An antibody Fv against a DUF2239 family protein

The binder covers a largely helical surface of a DUF2239 family protein from Pseudomonadota, where two helical stretches and their adjoining loops present aromatic, aliphatic and acidic side chains. All structures here are computer models, and every effect on binding is predicted from them rather than measured.

Target, possibly one domain of the protein: VRFLGQQPLHEVRQRQRRSQSGRARQAQERAYHFMNAMAGDLPGFEEATRALFAGDREGFAERIAGWPTDVREHAAWLASDGES

Starting Fv: VH: QVQLQESGPGLVKPSETLSLTCTVSGGSISNRDDLWGWIRQPPGKGLEWIGSILVIGFEKYNPSLKSRVTISVDTSKNQFSLKMNSMTAADTAVYYCARAGTLYDSSGRRVSGKAFDYWGQGTLVTVSS VL: QSALTQPPSVSGAPGQRVAISCTGSSAYIGADRRVHWYQQLPRTAPKLLIYGNSNRPSGVPDRFSGSQSGTSASLVITGLQPEDEADYFCQSSDSSTLVLVFGTGTKVTVL

Predicted structure:
């Protein structure tokens, strides 16, 4: 079992069955995989991941604000791809 | 048990384009967490990162090489490739493909996914008339 | 010129301790930067030896250890063995661009 920061990923997915847009969940997962590969050693990665999956858009933006510009923008773009 | 193998020509003429392919076995290139990279080493010299790609379509390249390098993925063949234009004698080197997966410390926390934990055997490419 | 500098060579007798430095700017080595180390035996591909400053992959003996302080990282080999004679490279990434960079390399000679 892989953990996402401090929470088991599979439990989050079970609770999200049919309770959220599948598009929003897919956007969160795409952003996470990108961040894991490109930003996993950057400050605030764990906190940003928690905010991402909590749907906390303001917290997410705050935690990634100091990341390199192309990484920050791509992560934000992927996270917002699920539409409002 | 992931294994990587480079393939392509060992001899390239000056000004021509190098094309190399890395075939992945014992694992899947479709894993969205893995970074797939190309690294080269001129004979008797150090390692130089060329570039890396994620299957989701994000690429990074060494700025000194960026204008003439393209890395691509073919998920149907479980392969990724390097194309490098305008080869010169200075490009003579052993070319390696490599994977950087997600690694964890003893407490289960993530350590950077940019450490190359699997490497191909390398293929020598000589640029000569 | 490389952004990560290592001594060209170090040497030690069997059983001795050797240390290899890897120095760079805060863009490459610092509290939020992870340094990785590779061992390259003659005419072979590099092998991951230490990752995330100090972690050993399965199969790497505990006589290899890594650390980071300030803008410097260090690989230490204790109980030096003849089979440790190899080239060693550090590797990190630029904090602003995430461009990957390898150190200049160190040849370890066992006397």
């Amino acid at each position: 079992v892989r953990f996402l920061g401090q929470q088991p990923l599979h439990e989050v997915r079970q609770r999200q069955r049919r309770s959220q847009s599948g598009r929003a969940r897919q956007a969160q997962e795409r952003a996470y995989h990108f961040m894991n590969a490109m930003a996993g050693d950057l400050p605030g990665f764990e906190e940003a991941t928690r905010a991402l999956f909590a749907g906390d858009r303001e917290g997410f933006a705050e935690r990634i604000a100091g990341w390199p510009t192309d990484v920050r923008e791509h992560a934000a773009w992927l996270a917002s791809d699920g539409e409002s | 048990q992931v294994q990587l193998q480079e393939s392509g020509p060992g001899l390239v003429k000056p000004s021509e384009t190098l094309s190399l392919t890395c075939t992945v076995s014992g694992g899947s290139i479709s894993n969205r967490d893995d970074l797939w990279g190309w690294i080269r080493q001129p004979p008797g010299k150090g390692l130089e990162w060329i570039g890396s790609i994620l299957v989701i379509g994000f690429e990074k390249y060494n700025p000194s090489l960026k204008s003439r390098v393209t890395i691509s993925v073919d998920t149907s063949k479980n392969q990724f490739s390097l194309k490098m234009n305008s080869m010169t004698a200075a490009d003579t080197a052993v070319y390696y493909c490599a994977r950087a997966g997600t690694l964890y410390d003893s407490s289960g926390r993530r350590v950077s996914g940019k450490a190359f934990d699997y490497w191909g055997q390398g293929t020598l490419v000589t640029v000569s008339s | 010129q490389s952004a990560l500098t290592q001594p060209p060579s170090v040497s030690g007798a069997p059983g001795q301790r050797v240390a290899i430095s890897c120095t760079g700017s805060s863009a490459y080595i610092g509290a939020d930067r992870r340094v990785h180390w590779y061992q390259q035996l003659p005419r072979t591909a590099p092998k991951l030896l230490i990752y995330g400053n100090s972690n050993r992959p399965s199969g790497v003996p505990d006589r290899f250890s890594g650390s980071q302080s300030g803008t410097s990282a260090s690989l230490v080999i204790t109980g030096l063995q003849p089979e440790d004679e190899a080239d060693y490279f550090c590797q990190s990434s630029d904090s602003s661009t995430l461009v990957l960079v390898f150190g200049t390399g160190t040849k370890v000679t066992v006397l």

The prefixes H: and L: mark the binder's heavy and light chains, and unprefixed residues belong to the target. Numbering is sequential along each chain.

The first step is H:Leu54Asp in CDR-H2, where the leucine rests against Phe34 and Ala37. The swap is predicted to lower affinity sharply, and the starting design remains the running best. The complex can no longer be modelled reliably, probably because a carboxylate is costly to bury against nonpolar side chains.

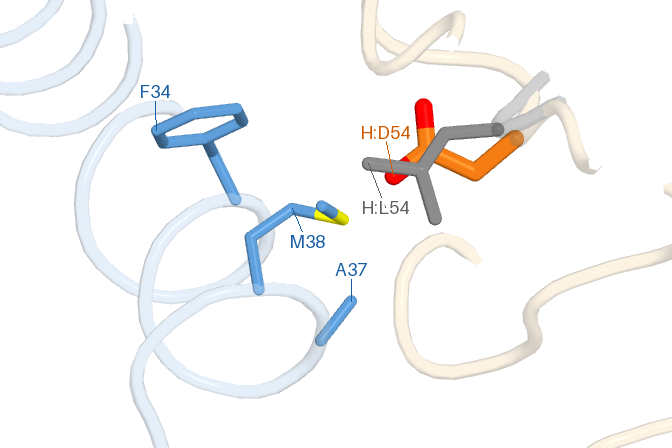
H:Leu54Asp laid onto the earlier pose by Phe34, Ala37 and Met38, with the old side chain gray, the new one orange and target residues blue. Dashes in these pictures mark polar contacts in a single prediction; the text counts only contacts that most of the models share.

Next comes H:Ile56Thr, in the same loop, replacing an isoleucine that touches Phe34. In the model it seems to help binding greatly, and it is carried forward. The threonine has no lasting target contact, while H:Phe58 gains Asp70 and L:Leu98 loses Val71. A smaller, more polar residue may let the loop settle better, though the contacts hardly explain so large a gain.

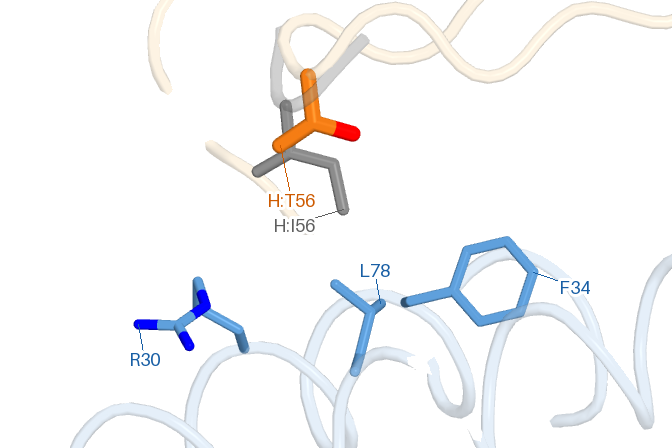
H:Ile56Thr with Arg30, Phe34 and Leu78.

The third step combines H:Lys60Gln, H:Gly113Pro and L:Leu98His. The CDR-H2 lysine lies against Met38 and forms a salt bridge with Asp70, the CDR-H3 glycine grazes Ala37, and the CDR-L3 leucine meets Leu42 and Pro68. This binder is predicted to underperform the running best by far, and is dropped. Its placement is uncertain. Lost charge pairing, a stiffened backbone or added polarity at a hydrophobic contact could each be responsible.

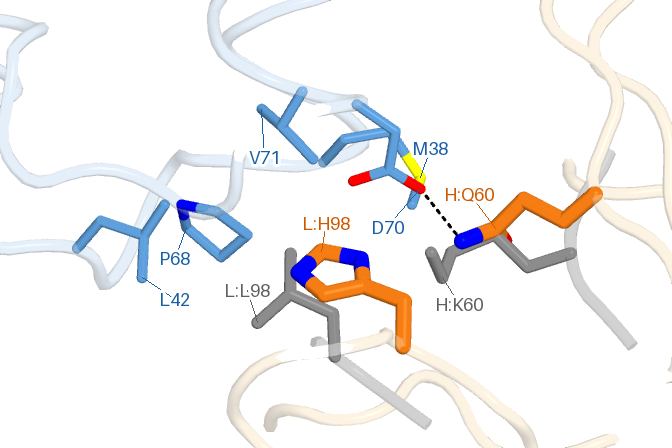
L:Leu98His and H:Lys60Gln with Met38, Leu42, Pro68, Asp70 and Val71.

The following step joins H:Leu54Trp, H:Phe58Lys and L:Thr97Ile. H:Leu54 contacts Phe34, Ala37 and Met38; H:Phe58 contacts Phe34, Met38, Asp70 and His74; and L:Thr97 in CDR-L3 brushes Pro68. Together the swaps lower computed affinity steeply, so none is kept. No dependable pose emerges. Tryptophan may be too bulky, and lysine puts a charge where a ring sat, but their effects cannot be separated.

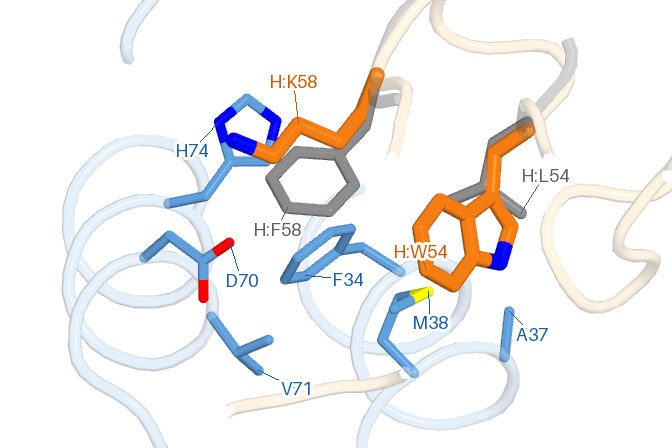
H:Phe58Lys and H:Leu54Trp laid onto the earlier pose near Phe34, Ala37, Met38 and His74.

H:Leu35Tyr enlarges a CDR-H1 residue that only skims Met38. It seems to hurt predicted binding badly, and leucine stays. The tyrosine does press against Met38, and CDR-H3 gains hydrogen bonds to Asp41 and Ala37. However, H:Asp33 loses its hydrogen bond to His33 and L:Arg33 its salt bridge with Asp41, suggesting that the ring shifts the fit of the surrounding loops.

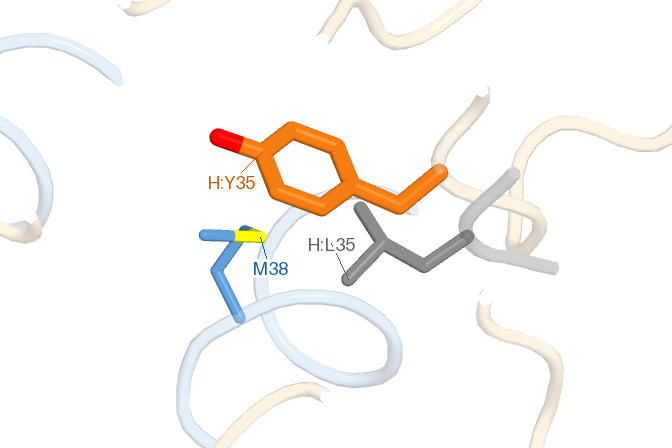
H:Leu35Tyr beside Met38.

H:Phe58Leu changes only the ring that lies among Phe34, Met38, Asp70 and His74. This binder is expected to fall far short of the running best and is set aside. The model cannot place it with confidence. Since leucine is also hydrophobic, the site probably needs the breadth and flat shape of phenylalanine.

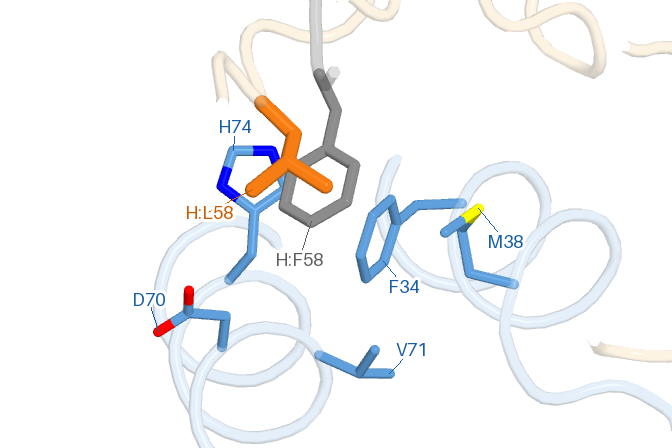
H:Phe58Leu among Phe34, Met38, Asp70, Val71 and His74.

H:Arg32Lys keeps the positive charge of a CDR-H1 residue leaning on His33. The swap lowers predicted affinity and is not kept. Lysine still touches His33, so the contacts leave the loss unexplained.

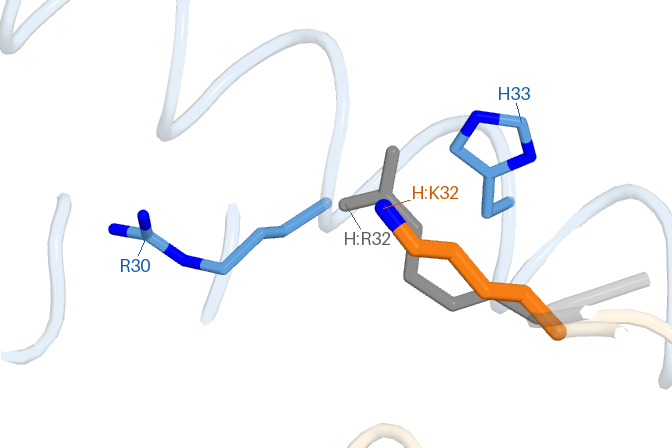
H:Arg32Lys near Arg30 and His33.

H:Arg32Leu puts an uncharged side chain in place of that same arginine at His33. By prediction it seems to help binding, and it joins the running best. Leucine reaches both Arg30 and His33. Elsewhere, H:Thr56 now hydrogen-bonds to His74 and touches Leu78, H:Asp33 pairs with Arg2, and H:Leu54 leaves Ala37. Removing a positive charge near Arg30 plausibly relieves repulsion, which lysine would not do.

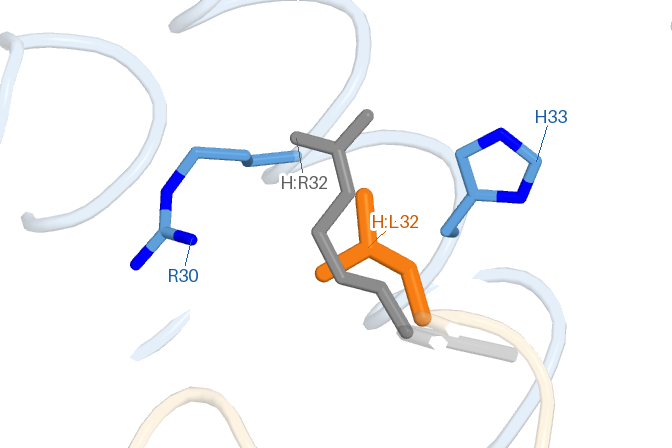
H:Arg32Leu by Arg30 and His33, with the old binder laid onto the new pose.

H:Glu59Thr alters a CDR-H2 residue with no persistent target contact. The binder roughly matches the running best in predicted affinity, and glutamate stays. Threonine also stays clear of the target. The salt bridge between H:Asp33 and Arg2 disappears, so it probably contributes little.

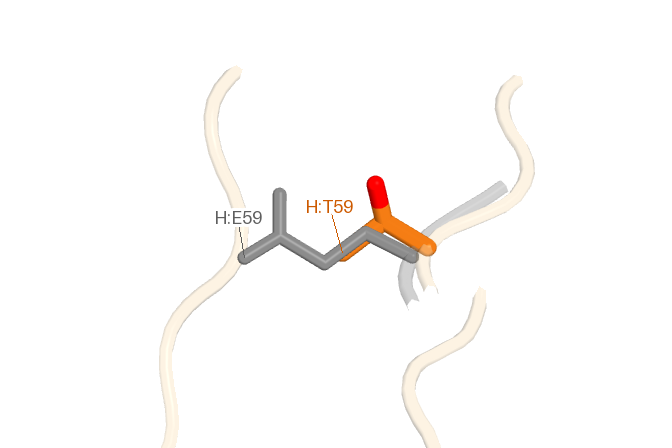
H:Glu59Thr, with no target residue close enough to draw.

The next step brings together H:Leu54His, H:Thr102Leu and H:Ser112His. H:Leu54 currently touches Phe34 and Met38. In CDR-H3, H:Thr102 grazes Asn36, while H:Ser112 lies against Gly40 and Asp41 and hydrogen-bonds to the Gly40 backbone. The combination raises predicted affinity, and all three swaps are carried forward. H:His54 keeps Phe34, and H:Leu102 remains marginal. H:His112 retains Gly40 and Asp41, reaches Phe45 and bonds to the Asn36 backbone instead. H:Leu35 also settles against Ala37 and Met38, and H:Lys114 bonds to the Met38 backbone. The longer reach of H:His112 may help, but no swap can be credited alone.

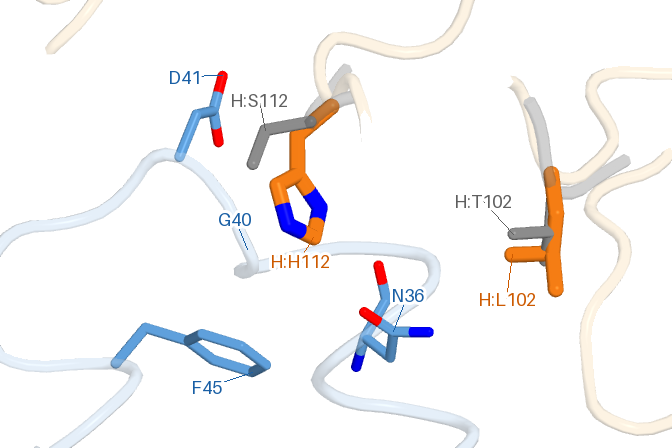
H:Ser112His and H:Thr102Leu with Asn36, Gly40, Asp41 and Phe45.

L:Arg33Asn replaces a CDR-L1 arginine that forms a salt bridge with Asp41 and hydrogen-bonds to its backbone. It seems not to matter for computed binding, and arginine stays. Asparagine holds neither contact. The bridge may be dispensable because H:Lys114 also pairs with Asp41.

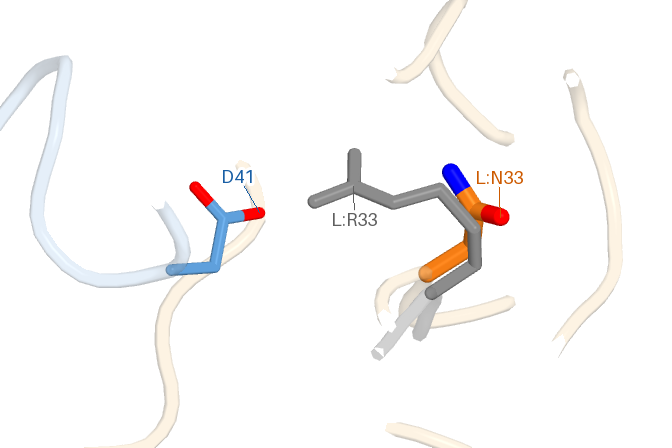
L:Arg33Asn beside Asp41.

H:Arg110Tyr changes a CDR-H3 residue that hydrogen-bonds to the Asn36 backbone. The binder is predicted to perform about as well as the running best, which stands. Tyrosine lies against Asn36, and H:His112 moves its hydrogen bond from that residue's backbone to its side chain. The new contacts apparently offset the old.

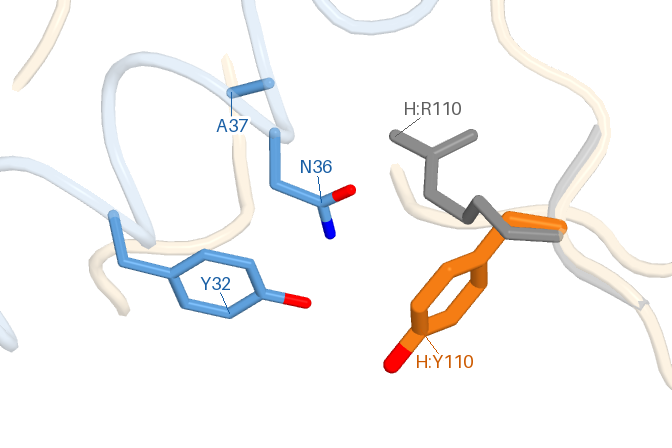
H:Arg110Tyr with Tyr32, Asn36 and Ala37.

L:Ser96Val alters a CDR-L3 serine at the fringe of Pro68. It leaves predicted affinity essentially unchanged and is not adopted. Valine is just as peripheral, probably too distant to bury useful surface, and L:Arg33 loses its bond to the Asp41 backbone at no evident cost.

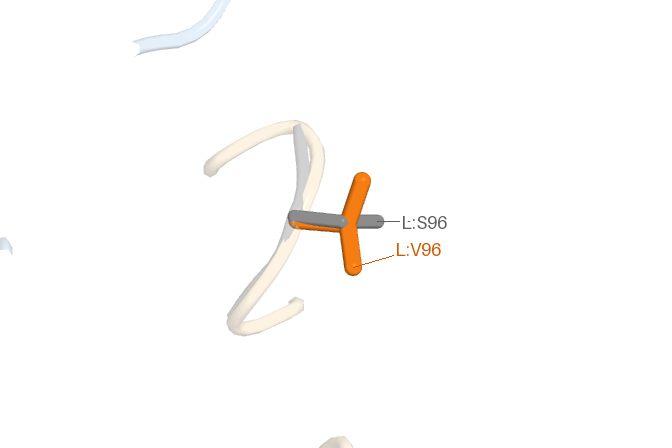
L:Ser96Val, with the old binder laid onto the new pose and no target residue near enough to draw.

H:Phe58Thr returns to the ring, which now spans Phe34, Met38, Asp70, Val71 and His74. In the model it seems to hurt binding severely, and phenylalanine stays. Threonine keeps Phe34 and His74, even hydrogen-bonding to the latter, but loses Met38, Asp70 and Val71. As with leucine, the likely problem is a site left underfilled.

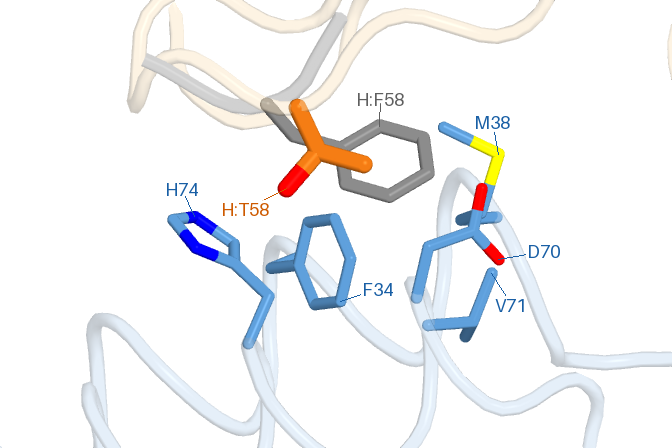
H:Phe58Thr among Phe34, Met38, Asp70, Val71 and His74.

H:Leu32Ala trims the side chain touching Arg30 and His33. The binder about equals the running best in computed affinity, so leucine remains. Alanine keeps only His33. This suggests that the earlier gain owed more to removing the long, charged arginine than to leucine's contact with Arg30.

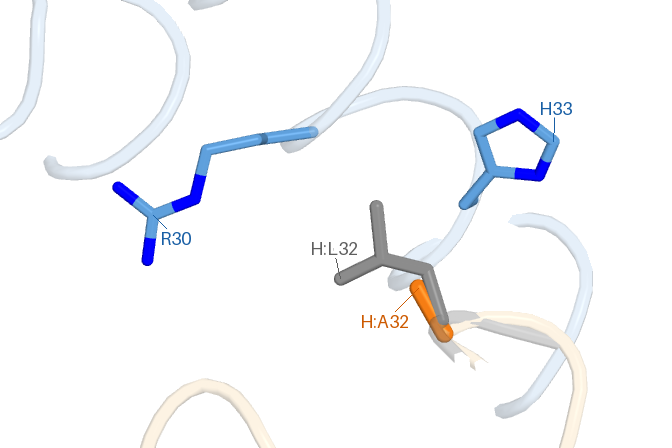
H:Leu32Ala near Arg30 and His33.

Another step combines H:Leu32Lys, H:Thr56Ile and H:His112Ser. The leucine touches Arg30 and His33, the threonine bonds to His74 and meets Leu78, and the histidine bonds to the Asn36 backbone while contacting Gly40, Asp41 and Phe45. These swaps lower predicted affinity sharply and are discarded. No trustworthy pose results. The loss agrees with the earlier single swaps at H:32 and H:56, but says nothing separate about H:112.

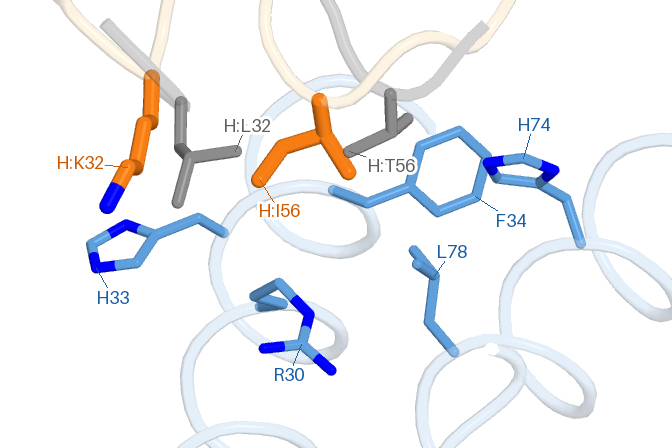
H:Thr56Ile and H:Leu32Lys with Arg30, His33, Phe34, His74 and Leu78.

The best design overall carries H:Arg32Leu, H:Leu54His, H:Ile56Thr, H:Thr102Leu and H:Ser112His, with the light chain unchanged. It is predicted to bind far better than the start, through a confidently modelled interface.

Final Fv: VH: QVQLQESGPGLVKPSETLSLTCTVSGGSISNLDDLWGWIRQPPGKGLEWIGSIHVTGFEKYNPSLKSRVTISVDTSKNQFSLKMNSMTAADTAVYYCARAGLLYDSSGRRVHGKAFDYWGQGTLVTVSS VL: QSALTQPPSVSGAPGQRVAISCTGSSAYIGADRRVHWYQQLPRTAPKLLIYGNSNRPSGVPDRFSGSQSGTSASLVITGLQPEDEADYFCQSSDSSTLVLVFGTGTKVTVL

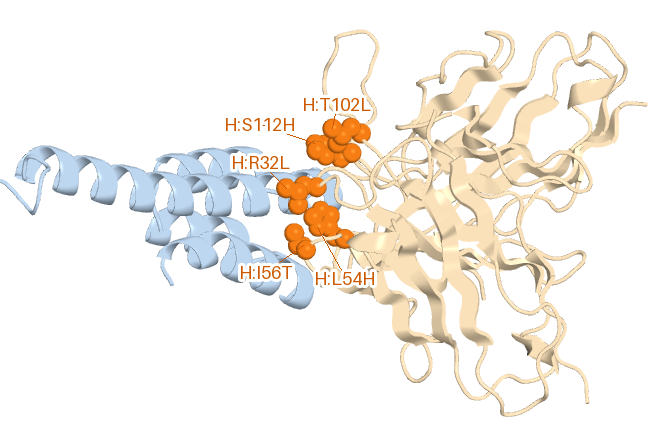
The whole final complex, with the target pale blue, the binder pale orange and side chains that differ from the start as orange spheres.

The predictions favor a binder built around the patch formed by Phe34, Met38, Val71 and His74. Phenylalanine at H:58 covers it, and neither leucine nor threonine substitutes. Around it, they favor leucine over tyrosine at H:35, small polar threonine over isoleucine at H:56, and an uncharged residue such as leucine or alanine at H:32, near Arg30. At H:54, beside Phe34, leucine and histidine both appear acceptable, while aspartate should be avoided and tryptophan is suspect.

The favored design also has H:His112 reaching Phe45, H:Lys60 and H:Lys114 pairing with Asp70 and Asp41, and L:Leu98 against Met38, Leu42 and Pro68, though none of these is tested alone. H:59, H:110, L:33 and L:96 tolerate the swaps tried. Overall, the models favor keeping the aromatic centre filled without crowding it, and keeping negative charge away from Phe34 and positive charge away from Arg30.